Researcher: The binder covers a stretch of β-sheet, with adjoining loops and a short helix, on a bacterial DUF3558 domain-containing protein.

Target sequence: MAAVLALSVAATACSGRVPSDGFKDLHYGMSLDELRSKGFACQLDDYFCGPAPDAEAKYTLFGKEASVRVETAKGKLVAITVHVDLSSDELIELYKKEFGNPKTFTYRSLGGQSERQFWHSGNRAAIAVTRSVTRGDMSVFGVTTSSAQYLGPEATKELLEEASTNTVQSRDF

Starting design, a 77-residue minibinder: MTAKEVIRDLLDIGRKLPAKNFDSYHKALSFLKSNSDLGKSIEFAKSLLENETNERARFYLKQMIRDLEEFVEEQSQ

The two are predicted to dock like this:
Amino acid sequence: MAAVLALSVAATACSGRVPSDGFKDLHYGMSLDELRSKGFACQLDDYFCGPAPDAEAKYTLFGKEASVRVETAKGKLVAITVHVDLSSDELIELYKKEFGNPKTFTYRSLGGQSERQFWHSGNRAAIAVTRSVTRGDMSVFGVTTSSAQYLGPEATKELLEEASTNTVQSRDF
Amino acid sequence: MTAKEVIRDLLDIGRKLPAKNFDSYHKALSFLKSNSDLGKSIEFAKSLLENETNERARFYLKQMIRDLEEFVEEQSQ
């Protein structure tokens, strides 16, 4: 009965085929009541909503235990963040095997410069991984912690706009 | 940088941190995102830092406070 997320790498080797509806049993547009049934007691506008403290995370990502947080806006799930004990580079490579080469842009950040790598299906859904390009506090965790964002339609549009803006600026001659 | 970009960057850091042991950082971010007064957000973060004992959480919370103070100082110039 092994669920093979894997899937079928051979069957789905097209770029841009990210999950369009969310992460596992968490879906964009879920109401607060639906989220509560999954163990997430979220507020109407909540950017850091996790399962109850006593509840054990039941999620995995690429076969590793994962910790999940959701963001809500106007009482609906809009984004999902999945923490896993992998480095950003390892996580990006695993997503590359699933979805092909990501789109990439850099932007100026508080710690210097950050890089965002992402895969998307139109303007409906995206998966993004962000890493710092300059030295920062990531060395304190070593290579053991990173996250991926699963973005619903509104957040995907914002990501695509951000990517377009930074691409234009980097090519300004 | 704009205030929106500062908040984005702090959220990106928060999303990389586990929920356990980093409650103070996430509380400070929630306050910051829901509040238009950066001075009050800095004061709240400092009060959380005063009671935080986890060394990693203290590190990130101190960095958030520094980043916010530097941003506020830059806006006054």

Modeller: That surface mixes charged, polar and exposed hydrophobic side chains. All structures and shifts in binding here are computed, not measured.

Researcher: What does the first round, D9V/D12L/R56F, do?

Modeller: It is expected to reduce affinity sharply against the reference, our best design so far. In the binder's first helix, Asp9 hydrogen-bonds to the target's Leu110 backbone, and Asp12 bonds to target Tyr107 and Arg116. Valine and leucine side chains can do neither, though Arg56 changes too, and the variant cannot be placed reliably.

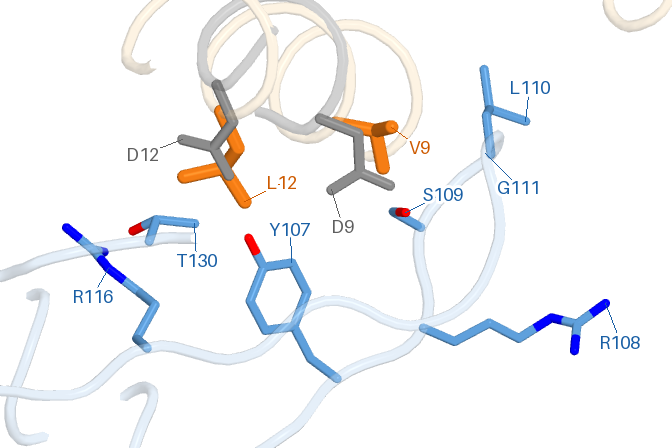
D9V/D12L near target Tyr107, Leu110 and Arg116, with old side chains gray, new ones orange and target residues blue. The close-ups each come from a single predicted structure, whose polar contacts are dashed; the text counts only contacts that most of the models share.

Researcher: And D9S/S36G/Y60F?

Modeller: A large loss of affinity is predicted. Binder Asp9 touches target Ser109 and Leu110, binder Tyr60 touches target Asp137, and the binder's loop residue Ser36 has no stable partner. Without a dependable pose for the variant, the cause stays open.

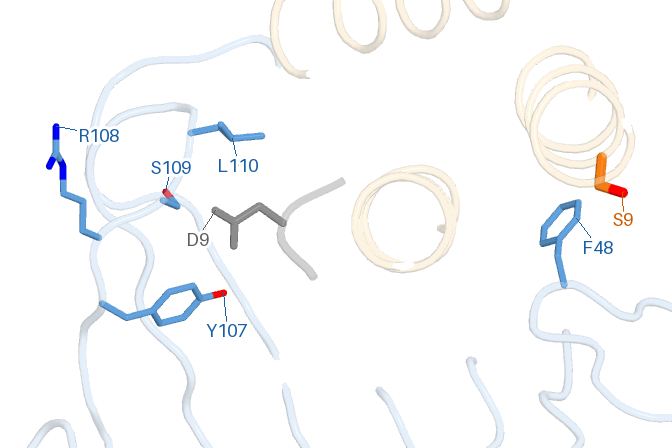
D9S overlaid on the earlier pose, near target Ser109 and Leu110.

Researcher: How does R15H/H26V/L29Y fare?

Modeller: Affinity is expected to fall steeply. Binder Arg15 forms a salt bridge with target Glu71, while His26 and Leu29, in the binder's second helix, meet target Phe48 and Tyr47. Histidine probably cannot replace that bridge, but the new pose is uncertain and no change is isolated.

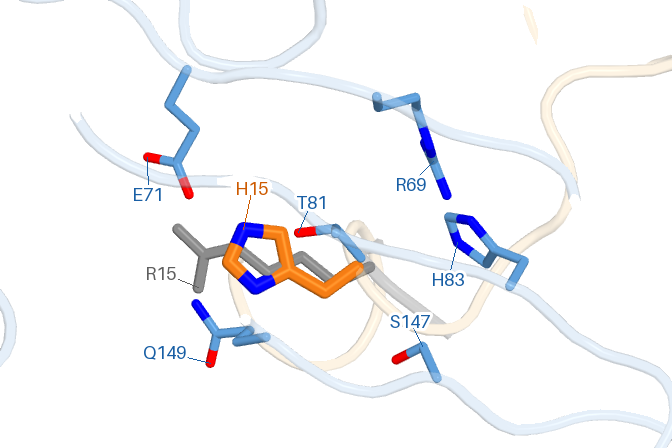
R15H overlaid on the earlier pose, near target Glu71, His83 and Gln149.

Researcher: What about S30Y?

Modeller: Predicted affinity is essentially unchanged. Binder Ser30 rests against target Tyr47; tyrosine keeps that contact and adds packing and a hydrogen bond with target Asp46, to no evident benefit. The starting design remains the reference.

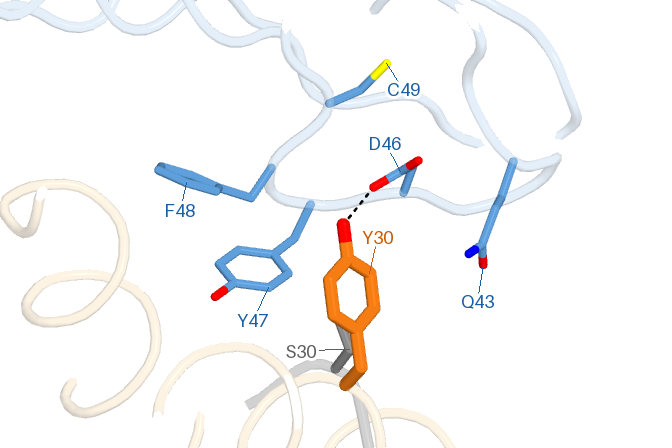
S30Y beside target Asp46 and Tyr47.

Researcher: And H26F?

Modeller: This change is expected to enhance affinity, and it enters the reference. Binder His26 touches target Phe48, whereas phenylalanine also reaches target Arg69. A larger, less polar ring plausibly fits better against an aromatic neighbour and arginine's flat face.

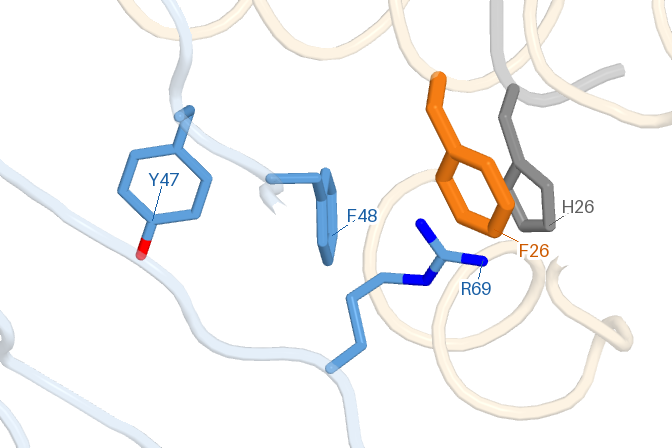
H26F beside target Phe48 and Arg69.

Researcher: What happens with R8E?

Modeller: It is expected to reduce affinity greatly. Binder Arg8 lies against target Tyr107, bonds to the target's Arg108 backbone and pairs with its Glu162. Glutamate holds none of these contacts, and Glu162 may repel it.

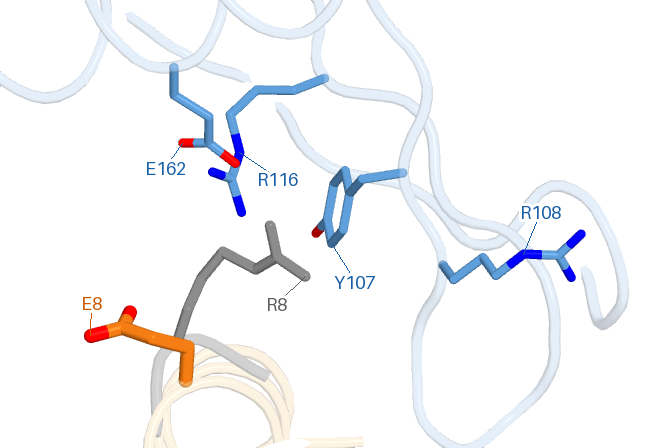
R8E near target Tyr107, Arg108 and Glu162.

Researcher: And D9T/K16T/K33I?

Modeller: Modelled affinity drops a long way. Binder Thr9 loses the hydrogen bond to target Leu110, and Thr16 gives up lysine's packing on target Met138, only grazing the surface. Binder Ile33 still meets target Tyr47, so the other two changes are the likelier causes.

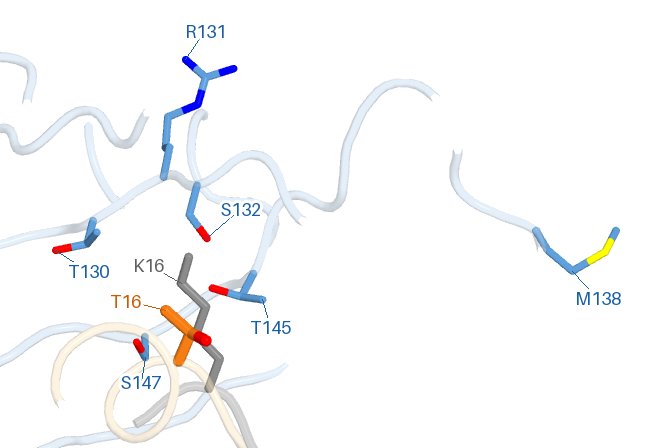
K16T near target Met138, Thr145 and Ser147.

Researcher: What does K16Y do alone?

Modeller: Much weaker binding is predicted. Binder Lys16, ending the first helix, touches target Met138 and bonds through its backbone to target His83. The variant has no trustworthy pose; perhaps a rigid ring cannot fit where a flexible chain does.

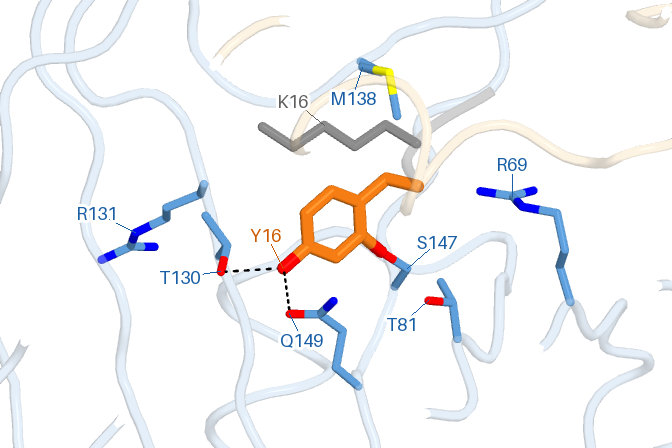
K16Y near target Thr130 and Met138.

Researcher: How about R56G/Y60Q/D67F?

Modeller: Together they are expected to reduce affinity severely. In the binder's fourth helix, Arg56 and Tyr60 only brush the target's short helix, and Asp67 touches target Leu110. Glycine might destabilize the binder's helix, but there is no reliable placement to explain the loss.

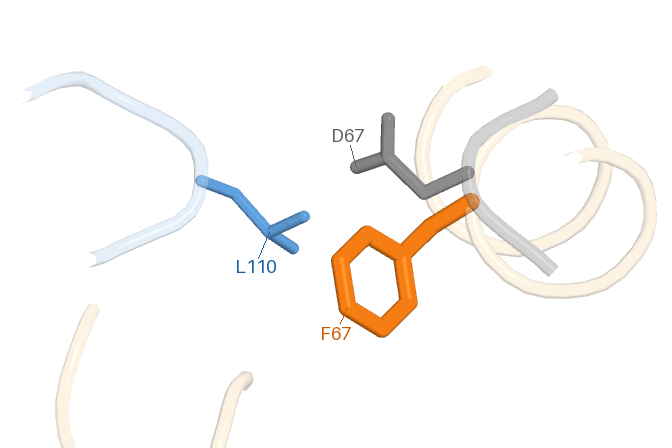
D67F overlaid on the earlier pose, beside target Leu110.

Researcher: And D9S/Y60F/D67A?

Modeller: This set is expected to enhance affinity, and all three changes join Phe26 in the reference. Binder Ser9 keeps the hydrogen bond to target Leu110, Ala67 offers that leucine an uncharged neighbour, and Phe60 settles against target Met138 as the pose shifts. No change earns sole credit. D9S/Y60F also appears in the second round, which casts suspicion on S36G, although positions 26 and 67 differ too.

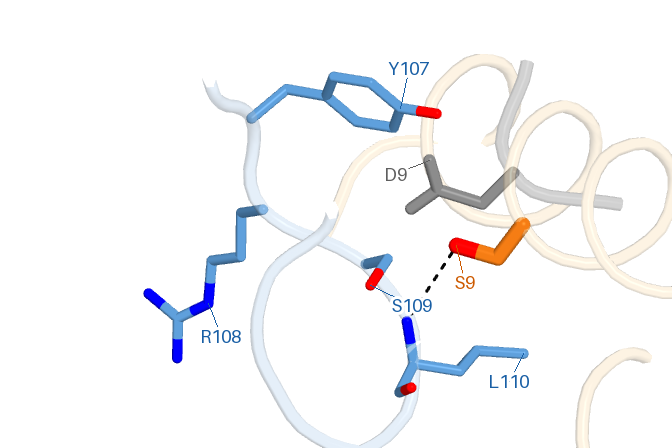
D9S beside target Ser109 and Leu110.

Researcher: What comes of F22Y?

Modeller: It is expected to reduce affinity. Neither ring at this binder loop position steadily touches the target. Elsewhere, binder Arg15 trades target Gln149 for Glu71, and binder Leu11 leaves target Tyr47, so the effect may be indirect.

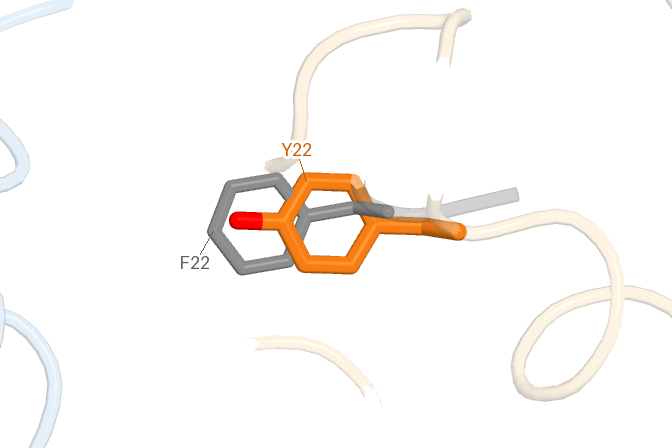
F22Y, with no target residue near enough to draw.

Researcher: And S34K?

Modeller: The prediction is a steep decline in affinity. Ser34, in the binder's second helix, skims target Gln43 and Asp45. Lysine gains a hydrogen bond to Gln43, but binder Ser30 loses its bond to target Asp46, and binder Lys33 its salt bridge to target Glu71. Those losses may outweigh the gain.

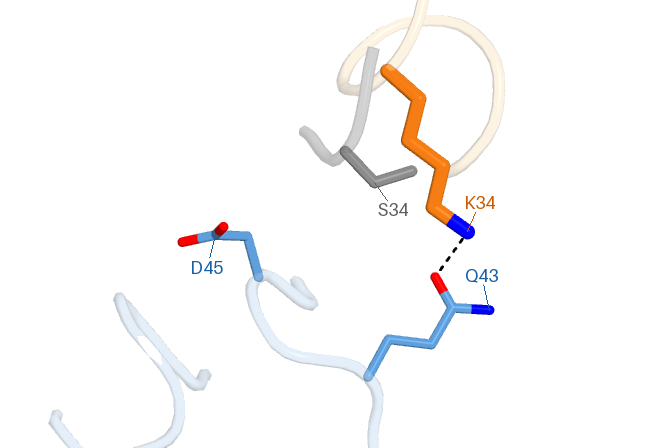
S34K near target Gln43 and Asp45.

Researcher: What about L10Y/A19S/R56W?

Modeller: The combination is expected to reduce affinity substantially. Binder Tyr10 presses more closely on target Leu110, Ser19 bonds to target Val68 and Arg69, and Trp56 covers target Val140 and Phe141. The pose moves, however, and binder residues 15, 16 and 56 lose hydrogen bonds. These mixed contacts give no clear explanation.

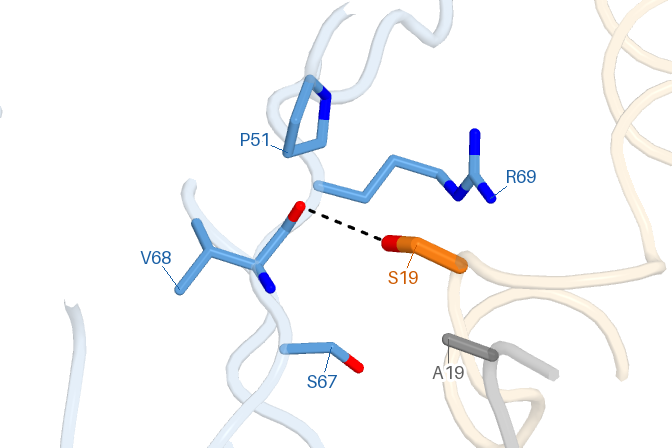
A19S near target Ser67, Val68 and Arg69.

Researcher: And S9L?

Modeller: Computed affinity falls heavily. Binder Ser9 hydrogen-bonds to the target's Leu110 backbone, which leucine's side chain cannot do, and no credible pose emerges. This lone change suggests the position needs a small polar group, consistent with the valine and threonine rounds.

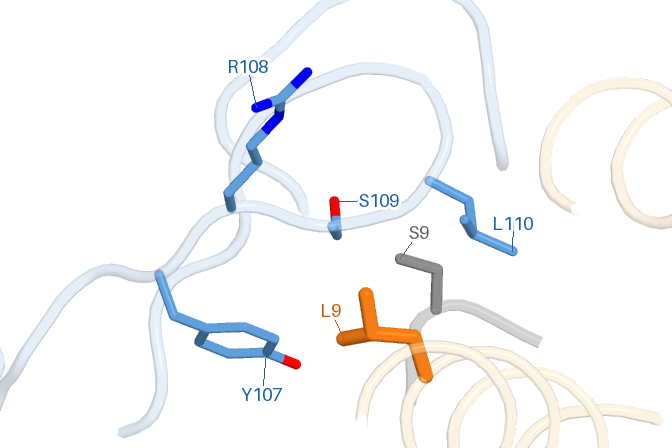
S9L beside target Ser109 and Leu110.

Researcher: How does L11F/K16M/Y25V do?

Modeller: It is expected to enhance affinity and becomes the reference. Binder Met16 exchanges lysine's hydrogen bond to target Ser88 for packing among target Thr130, Met138 and Val143. A flexible, nonpolar chain may suit that patch better than short threonine or bulky tyrosine. Binder Phe11 keeps target Phe48 but leaves Tyr47, and binder position 25 has no lasting contact either way. The pose also shifts, so credit cannot be assigned.

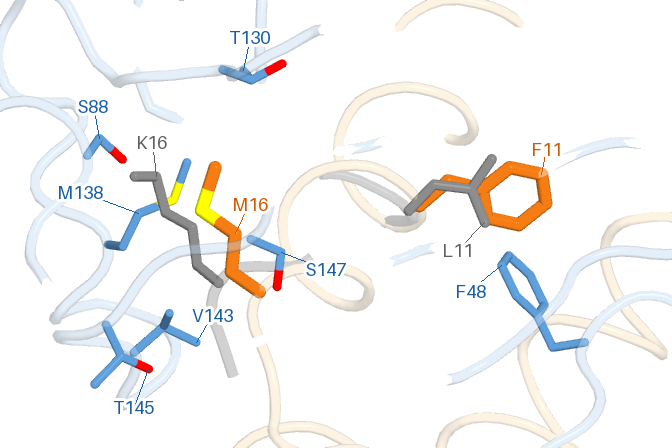
L11F/K16M near target Phe48, Thr130, Met138 and Val143.

Researcher: And D12S/A19Y/S30R?

Modeller: A major reduction in affinity is expected. Binder Ser12 keeps the bond to target Tyr107 but loses aspartate's salt bridge to target Arg116. Binder Tyr19 forfeits alanine's packing on target Pro51, Ser67 and Val68, and binder Arg30 leaves target Asp46 and Tyr47. Any of these could contribute.

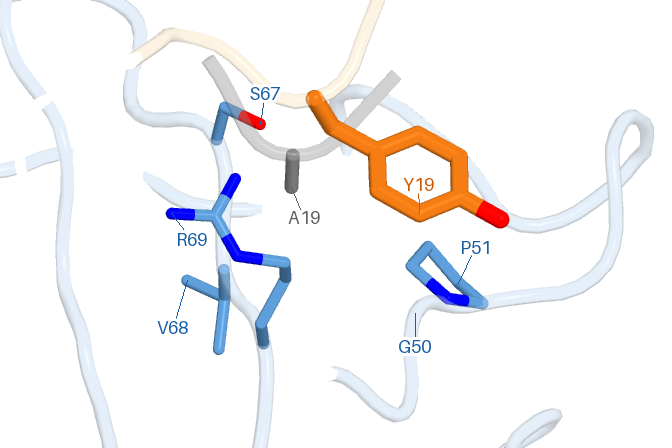
A19Y near target Pro51, Ser67 and Arg69.

Researcher: Which design is best overall?

Modeller: The one carrying D9S/L11F/K16M/Y25V/H26F/Y60F/D67A, with a confidently modelled interface and far higher predicted affinity than the start.

Its sequence: MTAKEVIRSLFDIGRMLPAKNFDSVFKALSFLKSNSDLGKSIEFAKSLLENETNERARFFLKQMIRALEEFVEEQSQ

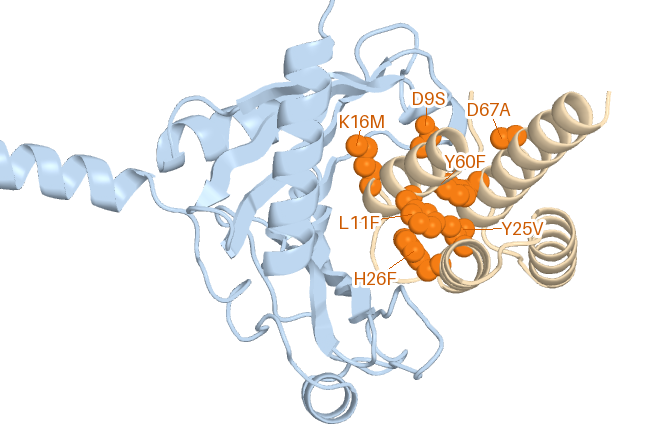
The final complex, target pale blue and binder pale orange, with side chains that differ from the start as orange spheres.

Researcher: So what does this target want from a binder?

Modeller: The predictions favor polar anchors flanked by nonpolar packing. Single changes give the clearest support: binder Arg8 facing target Glu162, a small hydrogen-bonding residue at binder position 9 beside the target's Leu110 backbone, and binder Phe26 against target Phe48 and Arg69.

Grouped changes suggest keeping binder Asp12 and Arg15 paired with target Arg116 and Glu71, respectively. They also favor a flexible hydrophobic chain at binder position 16 near target Met138, binder Phe11 and Phe60 against target Phe48 and Phe141, and small residues at binder positions 19 and 67.

In the binder, the predictions argue against glutamate at 8, leucine at 9, tyrosine at 16 or 22, and lysine at 34. An added contact alone is no assurance of higher predicted affinity, especially when neighbouring contacts give way.